# Learning to design an antibody against a SnoaL-like domain protein

The target, a bacterial SnoaL-like domain protein: MESNSFVAAKNEQIELLRDGKPLEAFDAFFASSVQMYANDVLFADGAAEGRAKQEPFISAAQSIIGKIEDVVIDETRGLCAFRNLSQFVDGAGVAQQIDGLCWQRWDAGKVVEERYYDGEVMNALLKDGLLQDLAGHMTMKEAE

The starting antibody Fv: VH: QITLKESGPTLVKPTQTLTLTCTVSGFSLAEYVVHWIRQPPGKALEWLGVIAFLDYKRYNAAFMSRLTITKDNSKNQVVLTMNNMDPVDTATYYCARGHADYTYLDYWGQGTLVTVSS VL: DIQMTQSPSSLSASVGDRVTITCKASQDIWDDVAWYQQKPGKAPKLLIYDASNRHTGVPDRFSGSGYGTDFTFTISSLQPEDIATYFCQQDLIAPYTFGQGTKLEIK

Modelled complex:
């Protein structure tokens, strides 16, 4: 029951991302207390800060196309990861490309922790088997 | 064991509303989605729309002013409603299963021919 | 909307022939192409997804290739049961448009 709720919500987030609607996905599925990291450096503490930092970039784009790949899930721990590819035309009409790896921890149908990786950090994590062992990034204790 | 089956009227008069139900078995609507597609006689397939995993919907803009897709996971049903039918809407209507990726349609229903005429 | 232009619109070939059908997208769609077979009076059946991957149970005489805008579907040795109409579909951006189809007949 909880597993189906997590799976459906995670899948709907991905659909919104593929449809070029990252702010709608954020608003629907990120917990108000979410902690967000970029290459393991704190990017935002809370959804309000995370949204404020992302919205100007997203709003300036003339178009956004997201391709989501390498989706993996750990249903029992509420974890997922995926590769988020974005091609967009910026406000000046220039084609740009982003390629990042998202790792997310979910609780009660909301993202409570997101870790975004790109560049060499992403490549190292892929080589080290992040997609095969999502729990290796958890800060939560299993015992308790 | 994966099955999809379209049901509903086979004859509709112009201006009437078409309602078709896709009943599925062998998979969960929490994990897979159902798309609606139609094929006018002798013509190409036309993608109509999809309802995602909760209530996010995507419709082909050509039809979106008169198209509604809903689902009931507990009944394993996805319902297509299309208002203001016209003879050009005569087609075989299919429901088909998409994956969490929404990329390709791996299982299709047998289809139901809907004729729109006076 | 992304247009999928399929060629040829019809094709006649002999058993054992290699058959090639092409599909051209109006914009870059990476490898987000599927190919379907539709036999007369039947629903479409998925053959190829992500441009080159065969769906479960599809014979290996069916193959696909391409990336970007130009895609190819091949039957390496045509069999009598392959009489059908074949469709490509882009599945990157809704509406997930289909090519107009290629009707394949046996000489």

VH meets a helical stretch of the target, where Ala8 and Leu16 lie among the charged Glu12, Glu15, Arg18 and Asp19. VL covers a neighbouring patch around Ile65, Lys67 and Gln87.

Antibody residues are marked VH or VL and numbered sequentially along each chain; unmarked residues belong to the target. Every structure and verdict here comes from computation, not from measured binding.

## 1. VH 52 and 56

What happens with glycine in place of VH Ala52 and arginine in place of VH Tyr56?

Prediction: Computed affinity falls sharply from the starting design. VH Ala52 originally touches Glu15, while VH Tyr56 lies across Glu12, Glu15 and Leu16 and hydrogen-bonds to Asp19 and Lys21. The mutant cannot be placed reliably, so blaming the lost ring is an inference.

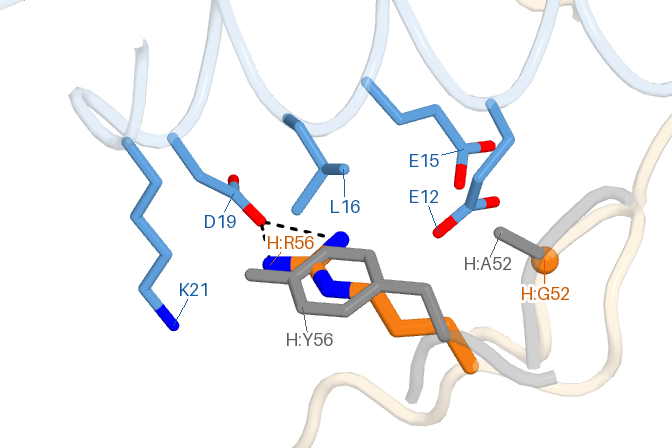
Arginine in place of VH Tyr56 and glycine in place of VH Ala52 near Glu15 and Asp19, with old side chains gray, new ones orange and the target blue. Here and below, any dashes link polar atoms that lie close in one sampled model; some don't hold up in repeat predictions, and the text doesn't count them.

## 2. VH 52 and 98, VL 93

What about serine in place of VH Ala52, arginine in place of VH Gly98 and glutamine in place of VL Ile93?

Prediction: These mutations are predicted to diminish binding. The serine hydrogen-bonds to Glu12, and the arginine pairs with Glu15 but approaches the positive Arg18. The glutamine trades Ile65 packing for backbone hydrogen bonds. These gains may not repay the hydrogen bonds lost by VH Asp55 and VH Tyr56.

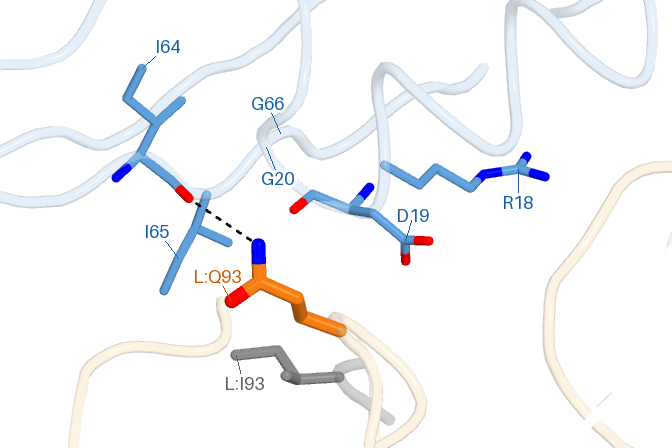
Glutamine in place of VL Ile93, near Asp19, Ile64 and Ile65.

## 3. VH 30 and 33, VL 30

How do leucines in place of VH Ala30 and VH Val33 fare alongside methionine in place of VL Trp30?

Prediction: Modelled affinity rises, making this mutant the current lead. The longer leucines reach Asn4 and Glu15 respectively, while methionine preserves the contacts with Lys67 and Gln87. Extra packing plausibly helps, though no mutation is tested alone.

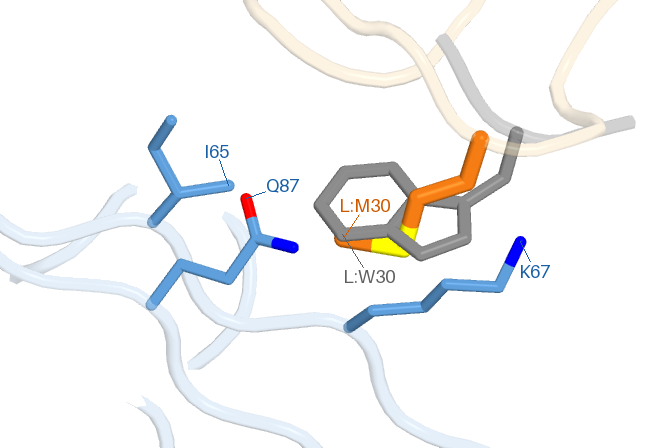
Methionine in place of VL Trp30, near Lys67 and Gln87.

## 4. VH 101, VL 93

What follows from leucine in place of VH Asp101 and methionine in place of VL Ile93?

Prediction: Expected affinity falls steeply. Leucine keeps the Val71 contact and backbone bond to Arg18, and methionine still meets Ile65. VL Leu92 leaves Lys67, but the contacts hardly explain so large a drop.

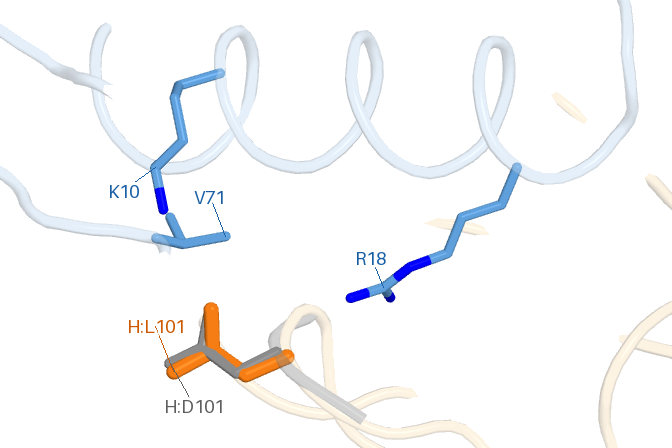
Leucine in place of VH Asp101, near Lys10, Arg18 and Val71.

## 5. VH 55, VL 31

How does binding respond to arginine in place of VH Asp55 and tyrosine in place of VL Asp31?

Prediction: The pair is predicted to diminish binding. Arginine retains the backbone bond to Glu12. Tyrosine rests against Lys67 and hydrogen-bonds to Glu69, perhaps a poor exchange for aspartate's salt bridge to Lys67.

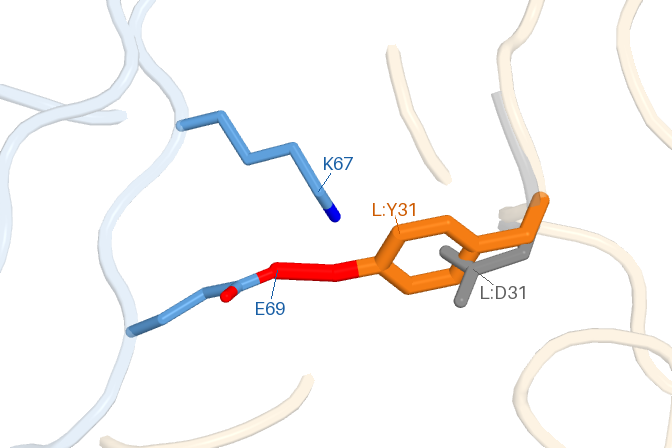
Tyrosine in place of VL Asp31, near Lys67 and Glu69.

## 6. VH 30, 54 and 102

What comes of tyrosine in place of VH Leu30, phenylalanine in place of VH Leu54 and glutamate in place of VH Tyr102?

Prediction: Computed affinity falls a long way. Both rings add contact with Ala8, and glutamate, like its predecessor, only grazes Arg18. VH Asp101 loses its backbone bond to Arg18, which may outweigh the added packing.

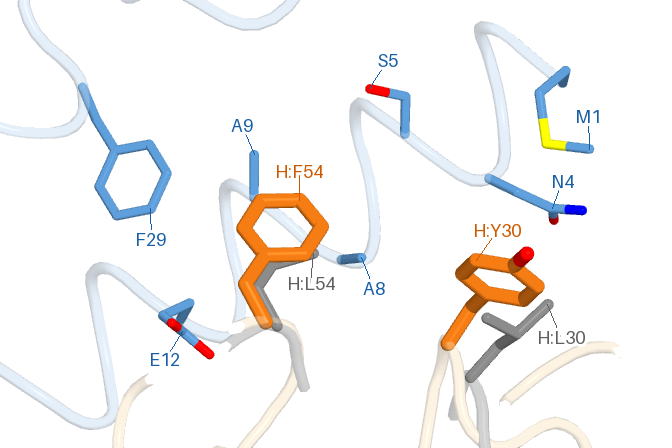
Phenylalanine in place of VH Leu54 and tyrosine in place of VH Leu30, near Asn4, Ala8 and Phe29.

## 7. VH 33, VL 93

What would arginine in place of VH Leu33 and valine in place of VL Ile93 do?

Prediction: They are predicted to boost binding, and both pass into the current lead. Arginine takes over the Glu15 salt bridge from VH Arg58, while valine maintains contact with Ile65. Packing and pairing with Glu15 together may offset arginine's closeness to Arg18.

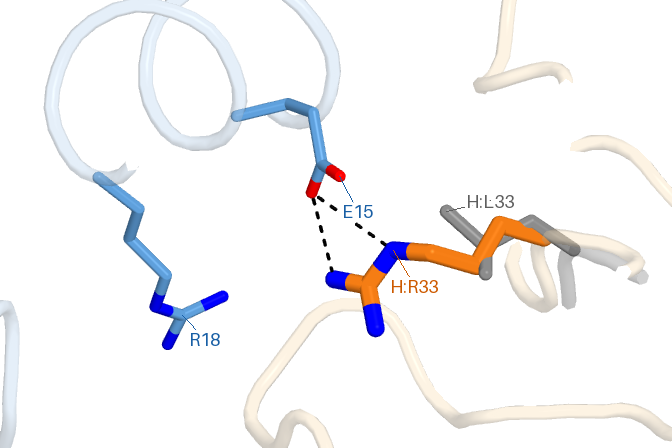
Arginine in place of VH Leu33, near Glu15 and Arg18.

## 8. VH 30, 55 and 58

What about threonine in place of VH Leu30, glutamate in place of VH Asp55 and serine in place of VH Arg58?

Prediction: Modelled affinity falls sharply. Threonine shifts from Asn4 to Ala8, and glutamate keeps the backbone bond to Glu12. Likelier costs are serine's inability to replace the salt bridge to Asp19 and the separation of VL Val93 from Ile65.

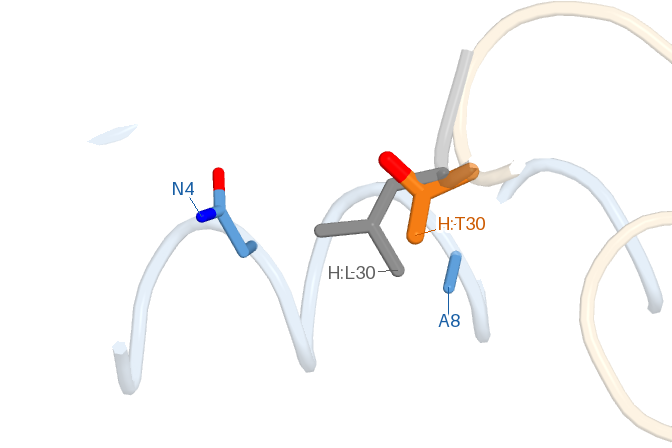
Threonine in place of VH Leu30, near Asn4 and Ala8.

## 9. VH 56, VL 31

How do glutamate in place of VH Tyr56 and threonine in place of VL Asp31 fare?

Prediction: They are predicted to diminish binding greatly, and no dependable structure emerges. Presumably glutamate is repelled by the acidic surface the ring covered, while neutral threonine forfeits a salt bridge to Lys67.

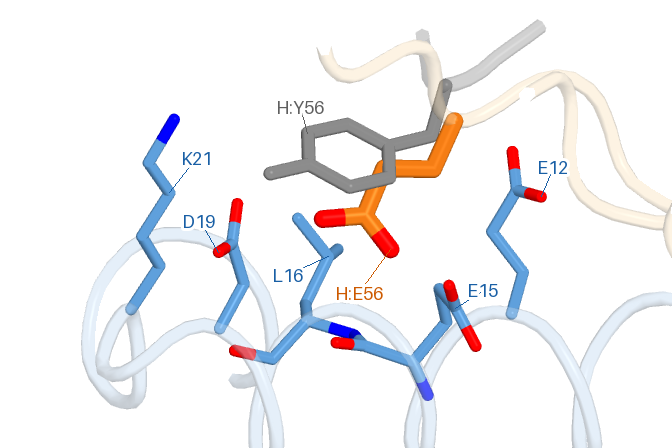
Glutamate in place of VH Tyr56, overlaid on the earlier pose near Glu12, Glu15 and Asp19.

## 10. VH 33, VL 27 and 32

What follows from lysine in place of VH Arg33, valine in place of VL Gln27 and tryptophan in place of VL Asp32?

Prediction: Expected affinity falls heavily. Lysine preserves the Glu15 pairing, and valine gives up only a faint touch on Ile65. Tryptophan turns a salt bridge with Lys67 into simple packing, a plausible source of the loss.

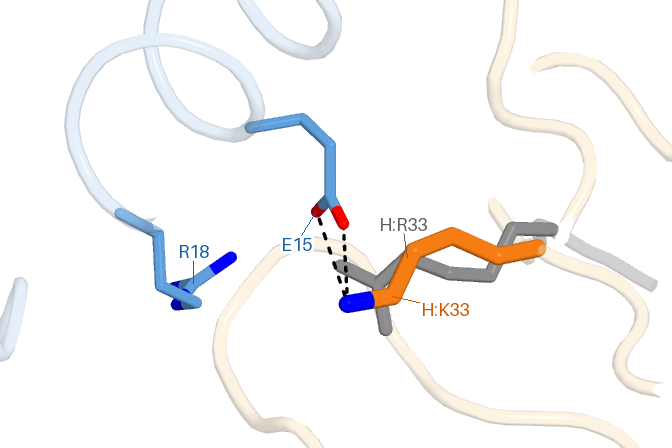
Lysine in place of VH Arg33, near Glu15 and Arg18.

## 11. VH 53 and 102

What happens with histidine in place of VH Phe53 and glutamine in place of VH Tyr102?

Prediction: Computed affinity falls steeply, and the mutant's placement is uncertain. In the current lead, the phenylalanine lies against Ala8, Asn11 and Glu15, whereas the tyrosine merely brushes Arg18. That makes the smaller, more polar histidine the stronger suspect.

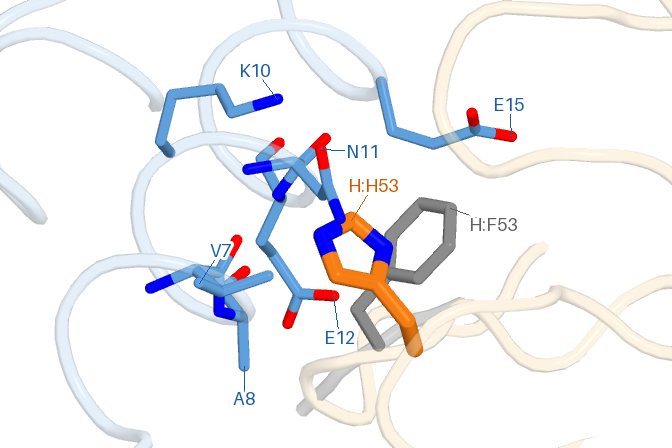
Histidine in place of VH Phe53, overlaid on the earlier pose near Ala8, Asn11 and Glu15.

## 12. VH 53 and 54, VL 32

What comes of tyrosine in place of VH Phe53, asparagine in place of VH Leu54 and serine in place of VL Asp32?

Prediction: The combination is predicted to diminish binding severely, leaving no trustworthy model of the complex. Added polarity may spoil the packing around Ala8, Ala9 and Phe29, and serine cannot supply the charge that paired with Lys67.

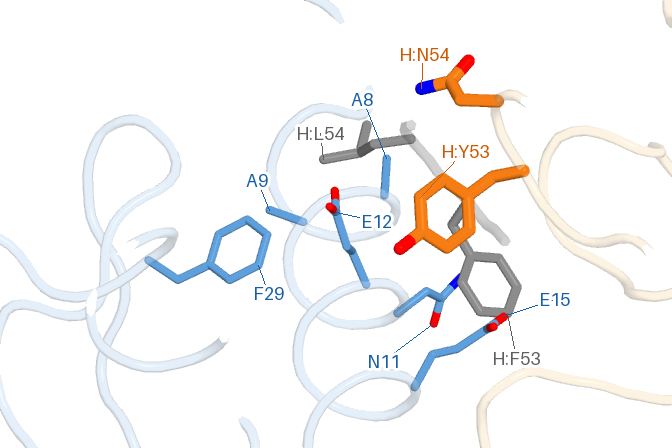
Tyrosine in place of VH Phe53 and asparagine in place of VH Leu54, near Ala8, Glu12 and Phe29.

## 13. VH 58 and 100

What would lysine in place of VH Arg58 and aspartate in place of VH Ala100 do?

Prediction: Modelled affinity falls far below the current lead's. Lysine bridges both Glu15 and Asp19, but aspartate loses alanine's contact with Asn11 and backbone bond to Arg18. VH Leu30 also disengages, suggesting that the larger, charged residue at VH 100 disturbs the fit.

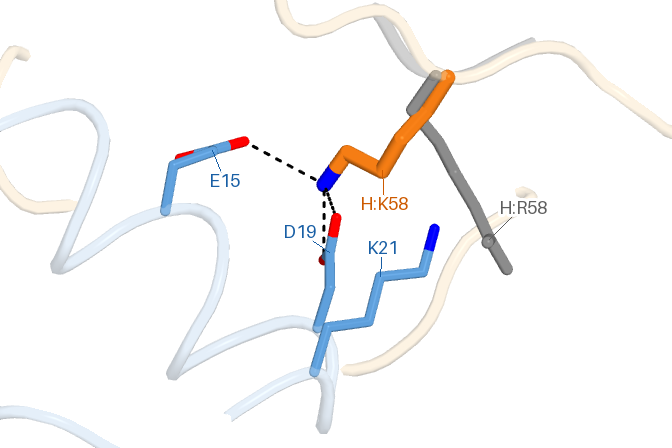
Lysine in place of VH Arg58, near Glu15, Asp19 and Lys21.

## 14. VH 33, VL 94

How does binding respond to leucine in place of VH Arg33 and lysine in place of VL Ala94?

Prediction: Computed affinity rises, and this mutant becomes the current lead. Where alanine scarcely reached Asp19, lysine forms salt bridges with both Asp19 and Glu15. Leucine still touches Glu15 without bringing a charge near Arg18, so the positive charge appears better placed at VL 94.

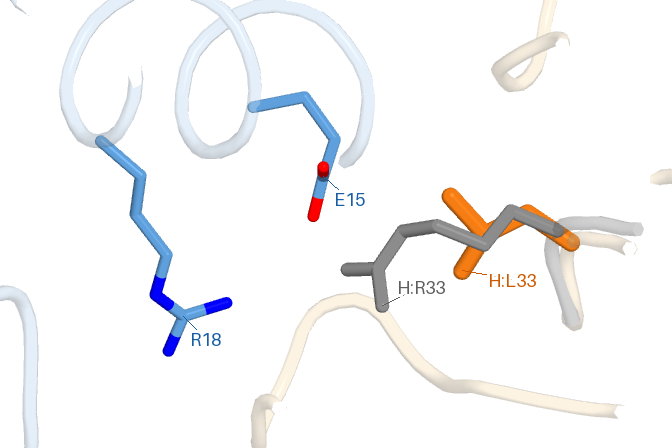
Leucine in place of VH Arg33, near Glu15 and Arg18.

## 15. VH 55, 56 and 102

What about lysines in place of VH Asp55 and VH Tyr56, with leucine in place of VH Tyr102?

Prediction: These are predicted to diminish binding greatly. VH Lys55 loses steady contact, VH Lys56 touches only Glu12, and leucine just skims Arg18. Even on an acidic helix, positive charge seems no substitute for the packing and hydrogen bonds of VH Tyr56.

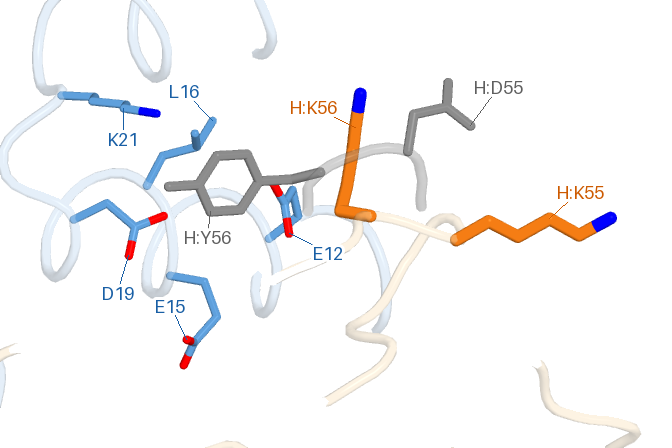
Lysines in place of VH Tyr56 and VH Asp55, near Glu12, Leu16 and Asp19.

## 16. VH 55, VL 32

How do histidine in place of VH Asp55 and glutamate in place of VL Asp32 fare?

Prediction: Expected affinity holds about level, so the current lead stays. Histidine keeps the backbone bond to Glu12, and glutamate still pairs with Lys67. Preserving both may explain the tolerance, despite some lost contacts nearby in VH.

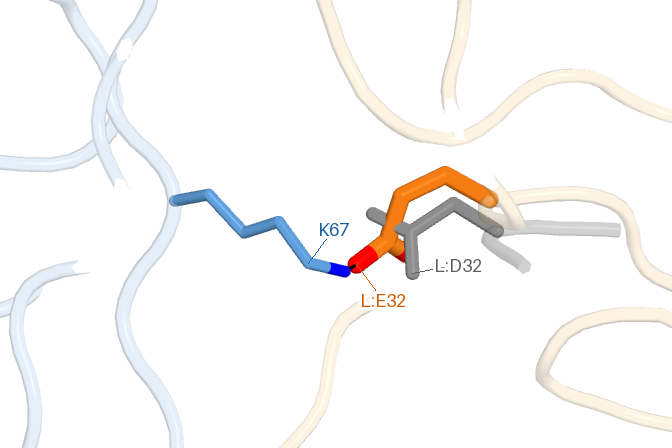
Glutamate in place of VL Asp32, beside Lys67.

## What this target wants

Mutant 14 is the best overall: VH: QITLKESGPTLVKPTQTLTLTCTVSGFSLLEYLVHWIRQPPGKALEWLGVIAFLDYKRYNAAFMSRLTITKDNSKNQVVLTMNNMDPVDTATYYCARGHADYTYLDYWGQGTLVTVSS VL: DIQMTQSPSSLSASVGDRVTITCKASQDIMDDVAWYQQKPGKAPKLLIYDASNRHTGVPDRFSGSGYGTDFTFTISSLQPEDIATYFCQQDLVKPYTFGQGTKLEIK

It differs from the start by VH Leu30, VH Leu33, VL Met30, VL Val93 and VL Lys94. Its predicted affinity is far higher, and its interface is modelled with confidence.

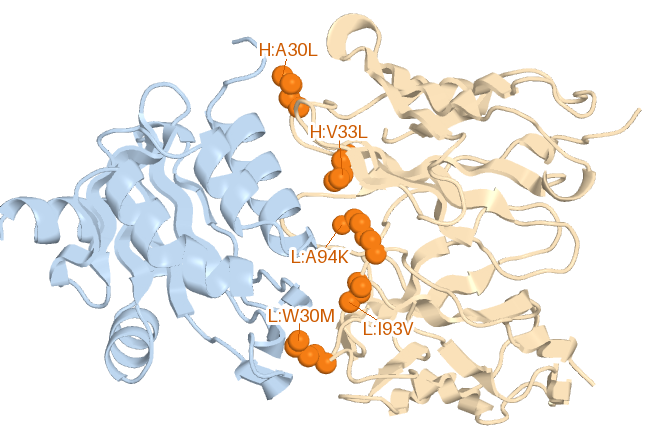
The final complex, with the target pale blue, the antibody pale orange and side chains that differ from the start as orange spheres.

Because mutations always come in groups, preferences at single positions are inferences. Along the helix, the predictions favor hydrophobic VH Phe53 and VH Leu54, a small VH Ala100, and VH Tyr56, which both packs and hydrogen-bonds. They also favor keeping VH Asp101, which pairs with Lys10 in the final model.

Around this core, they favor matched charges: VH Arg58 facing Asp19, VL Lys94 reaching Glu15 and Asp19, and acids at VL 31 and 32 beside Lys67. Nonaromatic, hydrophobic side chains suit VH 30 and 33 and VL 30 and 93.

The predictions argue against putting either charge at VH 56, adding polarity at VH 53 and 54, or exchanging the salt bridges to Lys67 for aromatic bulk.